Edits to an antibody Fv directed at the molybdopterin synthase sulfur carrier subunit

The target was the molybdopterin synthase sulfur carrier subunit from Agaricomycotina, whose residues carry no prefix: MALSQSITILYFAAASTSTGLTTETVPIPESGSLPLNDLPKILISRHPNASGLNDILESSQWSIDAEMVEEPERVVLKGGEEVAVICPVSGG

The starting Fv, with heavy (H:) and light (L:) chains each numbered sequentially, was: VH: QVQLQQPGAELVKPGASVKLSCKASGYTFTIIVMNWVKQRPGQGLEWIGNIFLTVGRAHYNEKFKNKATLTVDTSSSTAYMQLSSLTSDDSAVYYCANRGYPSAYWGQGTLVTVSA VL: DIVMTQAAPSVPVTPGESVSISCRSSKSLVGSDGYTRLYWFLQRPGQSPQLLIYRASNRASGVPDRFSGSGSGTAFTLRISRVEAEDVGVYYCLQSLRGLSTFGAGTKLELK

Structure prediction before any mutation:
Amino acid sequence: MALSQSITILYFAAASTSTGLTTETVPIPESGSLPLNDLPKILISRHPNASGLNDILESSQWSIDAEMVEEPERVVLKGGEEVAVICPVSGG
Amino acid sequence: QVQLQQPGAELVKPGASVKLSCKASGYTFTIIVMNWVKQRPGQGLEWIGNIFLTVGRAHYNEKFKNKATLTVDTSSSTAYMQLSSLTSDDSAVYYCANRGYPSAYWGQGTLVTVSA
Amino acid sequence: DIVMTQAAPSVPVTPGESVSISCRSSKSLVGSDGYTRLYWFLQRPGQSPQLLIYRASNRASGVPDRFSGSGSGTAFTLRISRVEAEDVGVYYCLQSLRGLSTFGAGTKLELK
């Protein structure tokens, strides 16, 4: 049995509207790792009809396992992570 | 100026349920995930679970998954925790908290008393 | 699941002395970003907990520099140099790997 070979994506707000999803499972490449900075291209390619998704992802922050990511360039996903697209929100 | 507002106390009967609120106000950009924490009198902190304030995705400590239910009202920036089938073991202070960095915000806690 | 151990339930200290509080985890707390997901909180008597240290070694906003955190992997230390009266309270470590959190049992700092 292969270990966890996928990640879970959570979509909120504009990202959910754009993709039509609240969650999705994305496989990890056969190399066994996925740099976080490569994830936007993968999500865009999986949703060719999601207008505006590129701009949404560029303006959003990430959360991994319920913790905000400060330095996306440091993040390498190995499988089993829960990755959330955090869109900017107005203060309440 | 972020504030997490919790009611001070709830008195409830054994076997009942109670729904605790935690309203976030002020600069809320840094409050994406709300945590809930239990503390019995004279005892330590126990993490119950968390929930995304923008949508109802929740995660639970296995110990509490049949006791606590976390929900959110996104329009009012209010998180809720319902505790079911209350017993005296549920008498405690319940905090809501955000672990933002470099700052964290905690509510003042709600004292739940389960009185037979 | 991850067990967090604070072996000392209390530590007596004389004001002006330095003290170290230990915390161990049952597994590595290094996340996908290479940061260690270990946090320290202080709860003073009658108050809500407050964050002291995040990611094992970073001081939270407003925390005096006499507080420092160190350690990696599974063994962590909170050091308080020149302890003051307002440092009295219970110190908790917390792990937050994989979106689930666990507190240690706490270590009470007592003035002698």
């Amino acid at each position: 049995m292969a270990l966890s070979q996928s990640i879970t994506i959570l979509y909120f707000a504009a990202a959910s509207t754009s993709t039509g999803l609240t969650t999705e499972t994305v496989p990890i490449p056969e190399s066994g790792s996925l740099p976080l900075n490569d994830l936007p291209k993968i999500l865009i390619s999986r949703h060719p009809n999601a207008s505006g998704l590129n701009d949404i992802l560029e303006s959003s922050q990430w959360s991994i396992d319920a913790e905000m990511v400060e330095e996306p360039e440091r993040v390498v996903l190995k499988g089993g992570e829960e990755v959330a697209v955090i869109c900017p929100v107005s203060g309440g | 100026q972020v504030q997490l507002q919790q009611p001070g106390a709830e008195l409830v009967k054994p076997g009942a349920s109670v729904k605790l609120s935690c309203k976030a106000s002020g600069y809320t950009f840094t409050i994406i995930v709300m945590n809930w924490v239990k503390q019995r009198p004279g005892q330590g902190l126990e993490w119950i679970g968390n929930i995304f304030l923008t949508v109802g995705r929740a995660h639970y400590n296995e110990k509490f998954k049949n006791k606590a239910t976390l929900t959110v009202d996104t329009s009012s920036s209010t998180a809720y925790m319902q505790l079911s089938s209350l017993t005296s073991d549920d008498s405690a202070v319940y905090y809501c908290a955000n672990r933002g960095y470099p700052s964290a915000y905690w509510g003042q806690g709600t004292l739940v008393t389960v009185s037979a | 699941d991850i067990v967090m151990t604070q072996a000392a339930p209390s530590v007596p200290v004389t004001p002006g002395e330095s003290v170290s509080i230990s915390c161990r985890s049952s597994k590595s707390l290094v996340g996908s970003d290479g940061y260690t997901r270990l946090y320290w909180f202080l709860q003073r008597p009658g108050q809500s907990p407050q964050l002291l240290i995040y990611r094992a070694s970073n001081r939270a906003s407003g925390v005096p520099d006499r507080f420092s955190g160190s350690g990696s992997g599974t063994a962590f230390t909170l050091r308080i140099s020149r302890v003051e009266a307002e440092d009295v309270g219970v110190y908790y470590c917390l792990q937050s790997l994989r979106g689930l959190s666990t507190f240690g049992a706490g270590t009470k700092l007592e003035l002698k």

All structures and binding effects described here were predicted by computation, and none was measured.

The first mutant, H:F52Y + H:V55F, altered CDR-H2, where H:Phe52 lay against the target's Leu10, Phe12, Ala66 and Ala84, and H:Val55 against Phe12. Predicted affinity after these edits stood above that of the starting design, and the mutant became the incumbent. H:Tyr52 hydrogen-bonded to Ser63 and the Ala66 backbone while packing against both residues, Ala84 and Ile86, and H:Phe55 covered Leu10 as well as Phe12. Added polar anchoring and fuller cover of a hydrophobic patch may both have contributed.

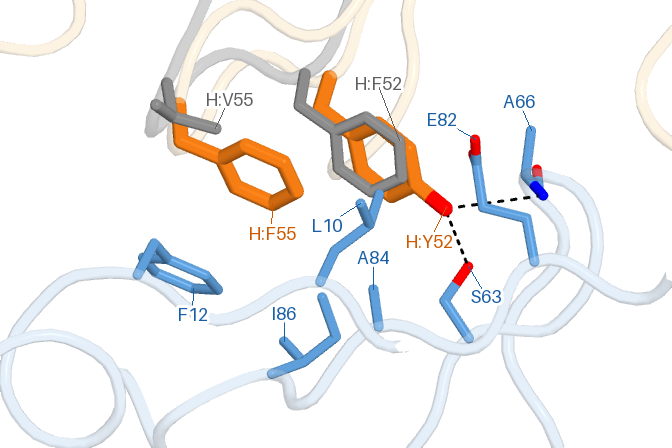
H:F52Y + H:V55F near Leu10, Phe12, Ser63 and Ala66, with old side chains gray, new ones orange and target residues blue. Here and below, any dashes link polar atoms that lie close in one sampled model; only those that persist from model to model count as bonds in the text.

In L:S32N + L:R55E, the CDR-L1 serine had hydrogen-bonded to Glu81 and, backbone to backbone, to Val76, while the CDR-L2 arginine had formed a salt bridge with Glu70. Placed in the incumbent, the pair seemed unfavorable to predicted binding. L:Asn32 merely rested on Lys78, L:Glu55 found no stable partner, and L:Arg37 and L:Tyr39 lost their bonds to Glu67. Besides the missing bonds, placing an acid near an acidic target loop was a plausible cost.

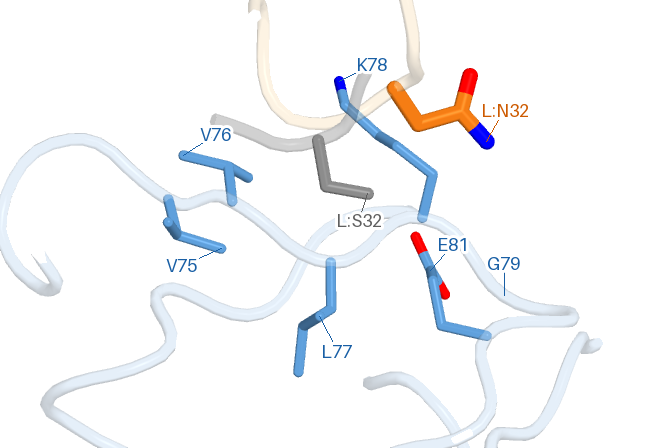
L:S32N near Val76, Lys78 and Glu81.

H:R57Y replaced a CDR-H2 arginine that touched Leu10 and formed a salt bridge with Glu82, both on target strands. Judged against the incumbent, the mutant's modelled hold was firmer, and the edit was carried forward. H:Tyr57 packed against both residues and hydrogen-bonded to Glu82, against which H:His59 now packed too. A rigid ring probably fitted this surface better than a flexible cation while still offering the acid a partner.

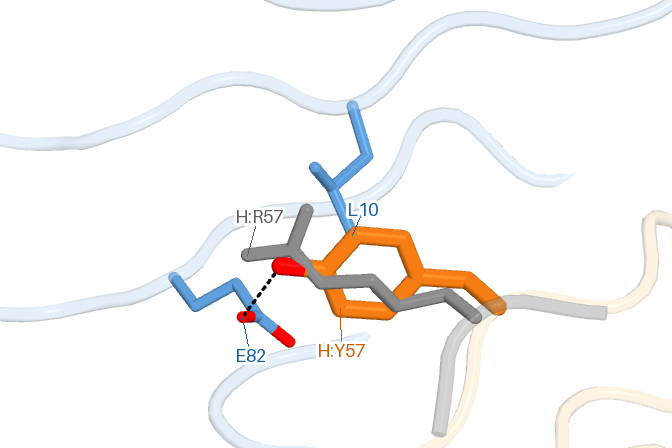
H:R57Y beside Leu10 and Glu82.

H:Y52R removed the tyrosine that bonded to Ser63 and the Ala66 backbone and contacted Ala84 and Ile86. Owing to this edit, the computed interaction was severely undermined. No reliable binding arrangement emerged, so new contacts could not be assigned. Burying a charge among these small or nonpolar target side chains was probably costly.

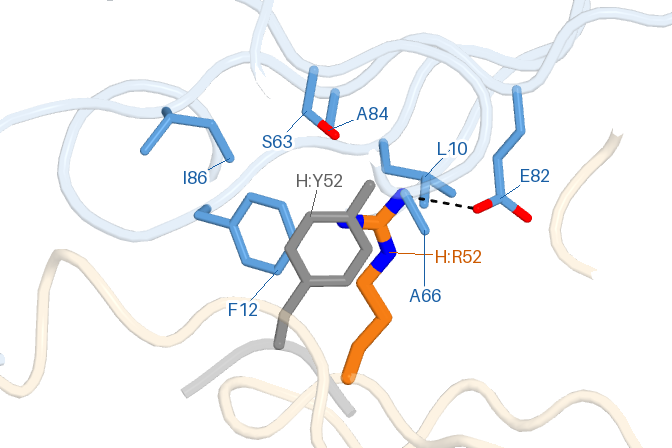
H:Y52R near Ser63, Ala66, Ala84 and Ile86.

H:Y52F + H:Y57S took the hydroxyl from the tyrosine bonded to Ser63 and Ala66, and the ring from the tyrosine lying on Leu10 and Glu82. The mutant's expected affinity sank far below the incumbent's. H:Phe52 retained only Ala84, and H:Ser57 just grazed Leu10. The simultaneous loss of hydrogen bonds and packing likely explained the drop, although each edit's share was unknown.

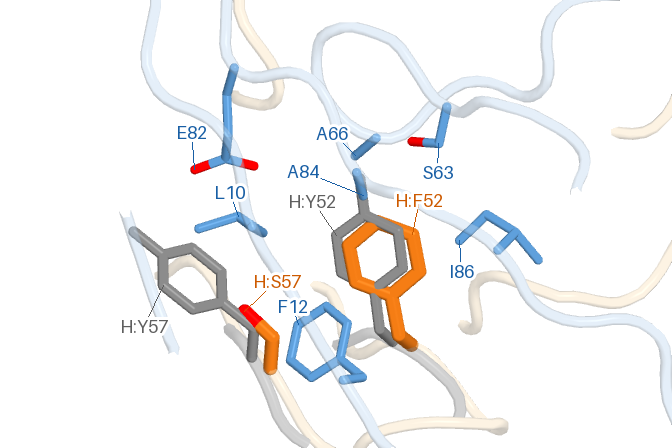
H:Y52F + H:Y57S near Leu10, Ser63, Glu82 and Ala84.

H:F55L + L:G99E changed the ring covering Leu10 and Phe12, along with a CDR-L3 glycine whose backbone hydrogen-bonded to that of Asp65. The predicted verdict was detrimental. H:Leu55 reached only Phe12, and L:Glu99 sat close to Asp65 and Glu82 without the backbone bond. Repulsion between acids and thinner hydrophobic cover were both credible causes.

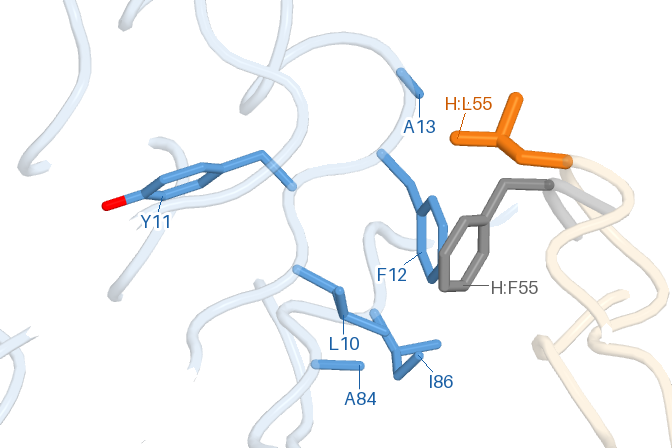
H:F55L beside Leu10 and Phe12.

H:N50V + H:F55I exchanged a CDR-H2 asparagine that brushed Ala66 and, again, the ring over Leu10 and Phe12. Computed affinity afterwards stood below the incumbent's. H:Val50 made no lasting contact and H:Ile55 touched only Phe12, while H:Tyr52 traded Ser63 and Ala84 for Leu10, Phe12 and Glu82. The smaller isoleucine may have left room that drew the tyrosine from its seat.

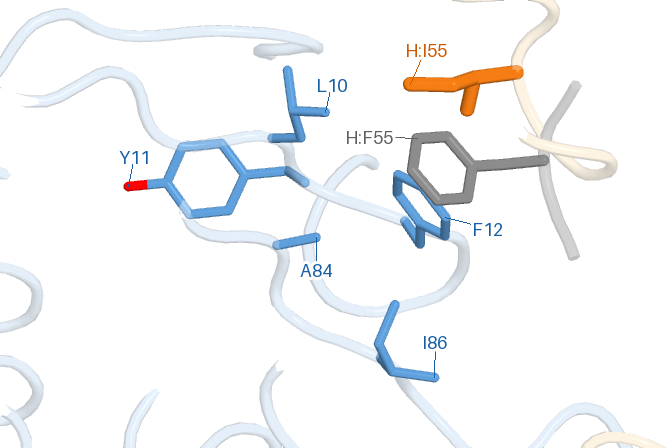
H:F55I beside Leu10 and Phe12.

H:Y52R + H:Y101M replaced both the tyrosine at Ser63 and Ala66 and a CDR-H3 tyrosine that packed against and hydrogen-bonded to Glu67. In the incumbent background, the pair appeared highly unfavorable to predicted binding. The model again gave no dependable placement. Since H:Y52R had done the same alone, little could be inferred about the methionine.

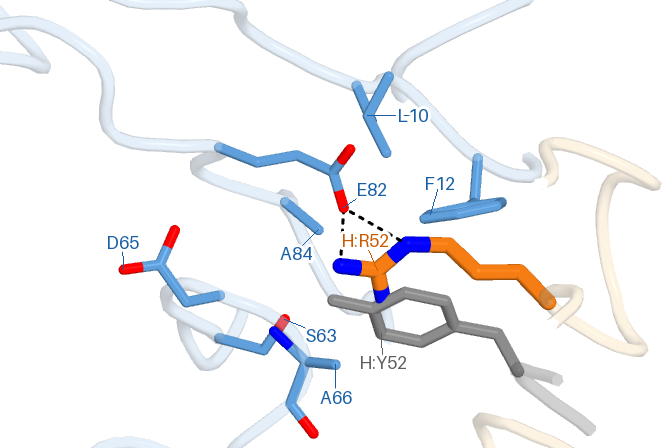
H:Y52R near Ser63, Asp65, Ala66 and Ala84.

H:Y52N put a small, neutral amide in place of the ring that spanned Ser63, Ala66, Ala84 and Ile86. Relative to the incumbent, the modelled hold on the target was much looser. H:Asn52 had no persistent contact. Hydrogen-bonding ability alone thus seemed insufficient, and the site apparently required the reach and flat surface of tyrosine.

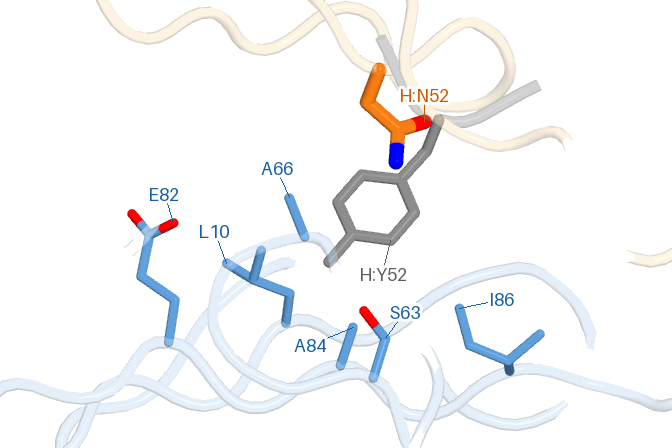
H:Y52N near Ser63, Ala66, Ala84 and Ile86.

H:N50D + L:R55G altered the asparagine at the edge of Ala66 and the arginine paired with Glu70. With these edits, the predicted interaction was greatly weakened. H:Asp50 still only brushed Ala66 and L:Gly55 made no steady contact. Elsewhere, L:Arg98 lost its salt bridge with Asp65, and L:Asp33 its hydrogen bond to Arg74. Removing a cation while adding an anion probably suited this acidic face poorly.

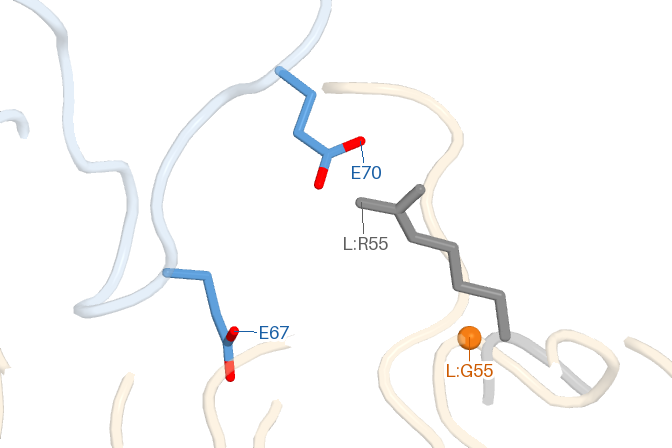
L:R55G near Glu67 and Glu70.

H:F55V + L:R98H restored the starting valine in place of the ring on Leu10 and Phe12, and replaced the CDR-L3 arginine paired with Asp65. Expected affinity fell well below that of the incumbent. H:Val55 contacted Phe12 alone, and H:Tyr57's neighbor Leu10 lost the ring's cover, while L:His98 hardly reached Asp65. Histidine, shorter and mostly uncharged, was presumably a poor substitute in the salt bridge, though the valine may have shared the cost.

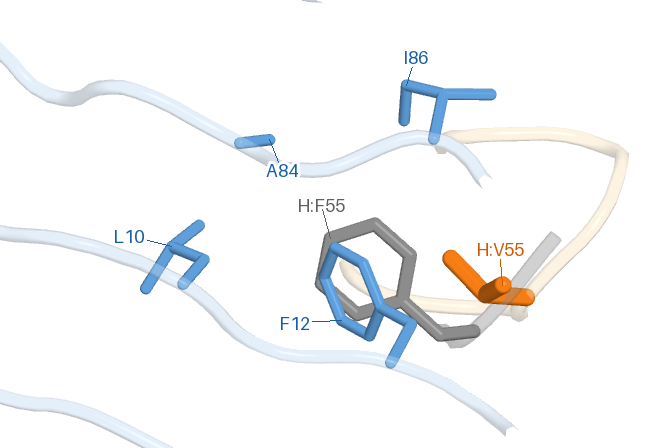
H:F55V beside Leu10 and Phe12.

H:F55V + L:Y35D combined the same reversion with an edit to a CDR-L1 tyrosine that hydrogen-bonded to Glu71 and rested on the helical Arg74. The computed verdict was strongly detrimental. L:Asp35 formed a salt bridge with Arg74, but H:Val55 again missed Leu10, and the bonds from H:Tyr52 to Ala66 and from H:Tyr101 to Glu67 disappeared. The new ion pair apparently could not repay the loss of both rings and their associated bonds.

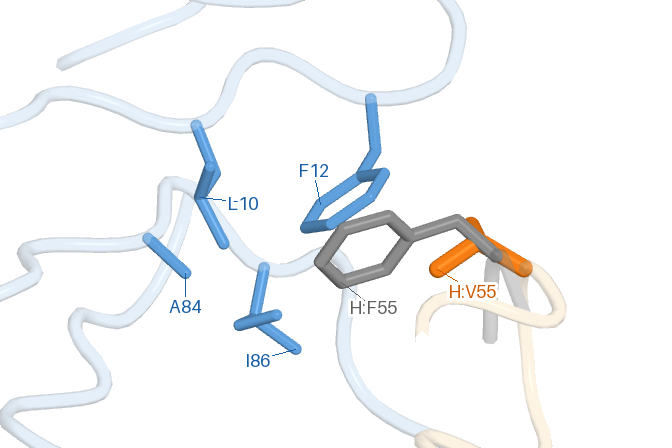
H:F55V near Leu10, Phe12 and Ile86.

H:F55N + L:D33N substituted amides for the ring on Leu10 and Phe12 and for a CDR-L1 aspartate held to Arg74 by a backbone hydrogen bond. Predicted affinity then stood far below the incumbent's. H:Asn55 touched only Phe12, L:Asn33 lay against Val75 without the Arg74 bond, and L:Tyr35 stopped packing on Arg74. A polar group on the hydrophobic patch and a loosened grip on Arg74 could each have mattered.

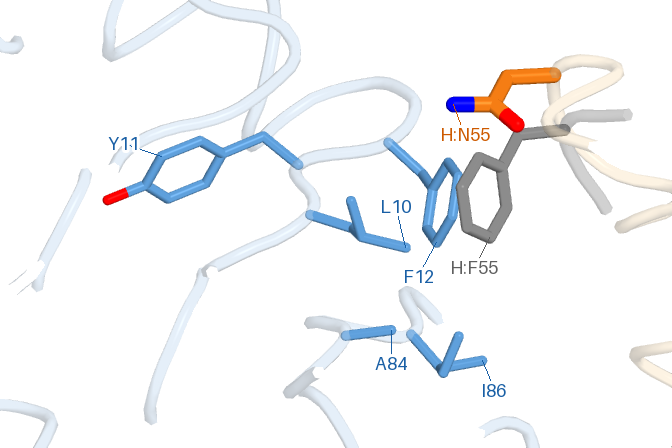
H:F55N beside Leu10 and Phe12.

L:R37L replaced a CDR-L1 arginine that lay against Glu67 and formed a salt bridge with it. The edit seemed inconsequential for predicted binding, and the incumbent was retained. L:Leu37 had no stable contact, L:Tyr39 lost its hydrogen bond to Glu67, and L:Arg98 gained contact with Gly80. The bonds to Glu67 may have returned little more than the cost of stripping water from the groups involved.

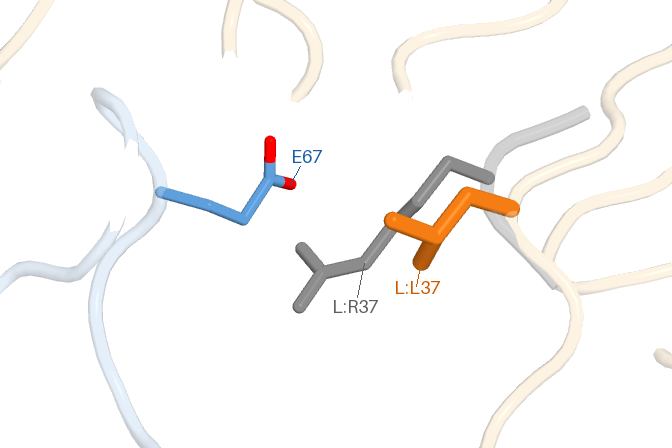
L:R37L beside Glu67.

H:F29V + H:Y57F changed a CDR-H1 phenylalanine that skimmed Gln61 and the tyrosine engaging Leu10 and Glu82. Compared with the incumbent, the mutant's computed hold was looser. H:Val29 made no regular contact, H:Phe57 kept Leu10 but not Glu82, and H:Tyr52 lost its bond to Ala66. The missing hydroxyl may have been responsible, but position 29 commonly supports the fold of CDR-H1, so an indirect effect was also possible.

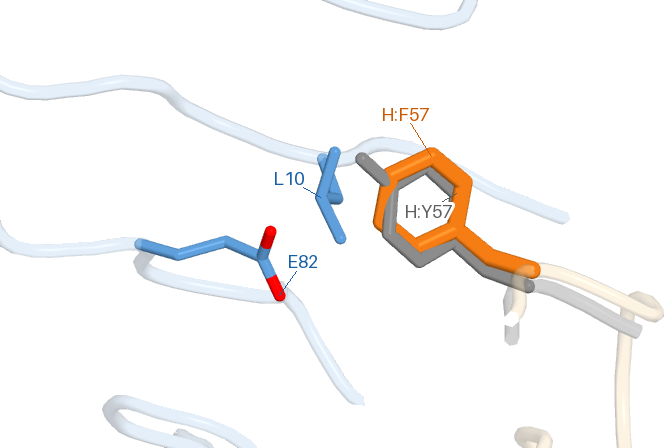
H:Y57F beside Leu10 and Glu82.

H:T54K + H:F55N edited adjacent CDR-H2 residues, a threonine touching Phe12 and the phenylalanine touching both Phe12 and Leu10. The modelled interaction was heavily undermined. H:Lys54 found no lasting partner, H:Asn55 kept only Phe12, and H:Tyr52 gave up packing on Ser63 and Ile86 for Leu10 and Phe12. Charged and polar side chains probably matched this nonpolar patch badly.

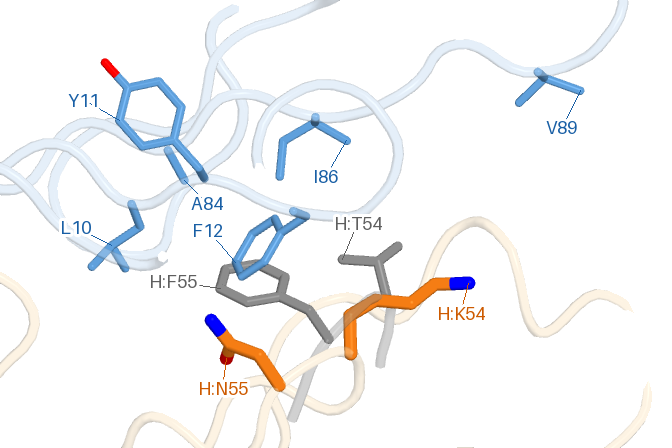
H:T54K + H:F55N near Leu10, Phe12 and Val89.

H:T54L + L:Y39E replaced the same threonine on Phe12 and a CDR-L1 tyrosine hydrogen-bonded to Glu67. Expected affinity rose above the incumbent's, and both edits were carried forward. H:Leu54 packed against Phe12 and extended to Val89. L:Glu39 had no steady contact, H:Tyr101 left Glu67, and H:Tyr52 no longer touched Ile86. Wider hydrophobic cover was the likelier source of the gain, although neither edit was tested alone and the contacts suggested no benefit from the glutamate.

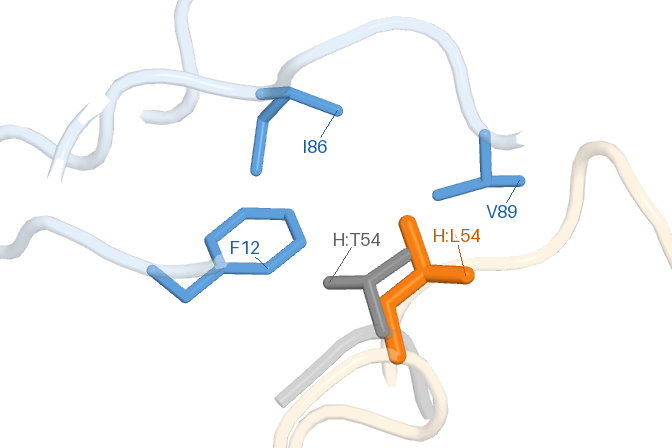
H:T54L beside Phe12, Ile86 and Val89.

H:Y57I + L:G34R changed the tyrosine, which in the new incumbent packed only against Leu10, and a CDR-L1 glycine in marginal contact with Arg74. The predicted verdict on this mutant was detrimental. H:Ile57 kept Leu10, while L:Arg34 packed against Arg74 and bonded to its backbone, bringing like charges together. That repulsion, or the loss of the aromatic face at position 57, may have outweighed the added contacts.

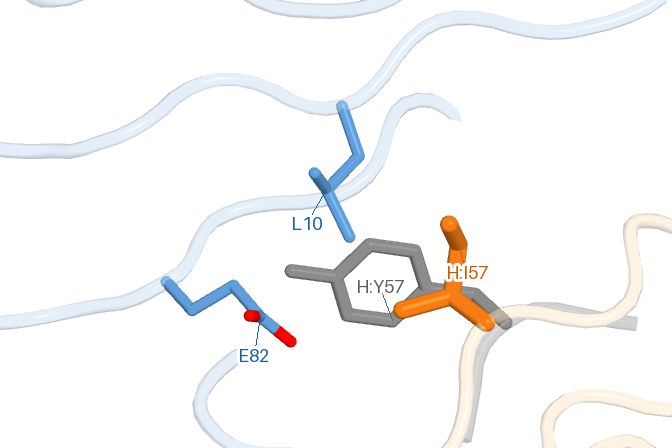
H:Y57I beside Leu10 and Glu82.

The best design overall carried H:F52Y + H:T54L + H:V55F + H:R57Y + L:Y39E. It had a confidently modelled interface and was predicted to bind far better than the starting Fv.

Its sequence was: VH: QVQLQQPGAELVKPGASVKLSCKASGYTFTIIVMNWVKQRPGQGLEWIGNIYLLFGYAHYNEKFKNKATLTVDTSSSTAYMQLSSLTSDDSAVYYCANRGYPSAYWGQGTLVTVSA VL: DIVMTQAAPSVPVTPGESVSISCRSSKSLVGSDGYTRLEWFLQRPGQSPQLLIYRASNRASGVPDRFSGSGSGTAFTLRISRVEAEDVGVYYCLQSLRGLSTFGAGTKLELK

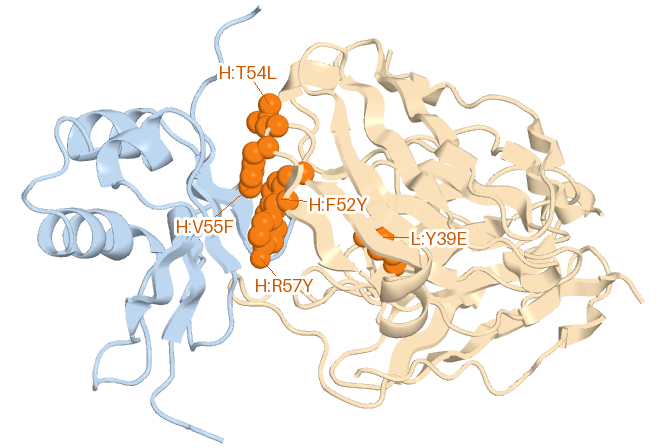
The whole final complex, with the target pale blue, the binder pale orange and side chains differing from the start as orange spheres.

Taken together, the predictions favored large, uncharged CDR-H2 side chains over the target's Leu10, Phe12, Ala84 and Val89. The clearest preferences were for tyrosine at H:52, where it joined packing to hydrogen bonds with Ser63 and Ala66, and for tyrosine over arginine at H:57. Leucine at H:54 and phenylalanine at H:55 were also favored, although only in paired edits. Every mutant with a smaller residue at H:55 lost that position's contact with Leu10 and was predicted to bind more weakly.

On the light chain, again judging from paired edits, the predictions favored keeping arginines at L:55 and L:98 opposite Glu70 and Asp65, glycine at L:99 for its backbone bond, and L:Ser32, L:Asp33 and L:Tyr35 along Glu71, Arg74, Val76 and Glu81. Contacts with Glu67 appeared more dispensable. The changes to avoid were arginine or asparagine at H:52 and, less certainly, small or polar residues over the hydrophobic patch, acids facing Asp65, Glu70 or Glu82, and a positive charge beside Arg74.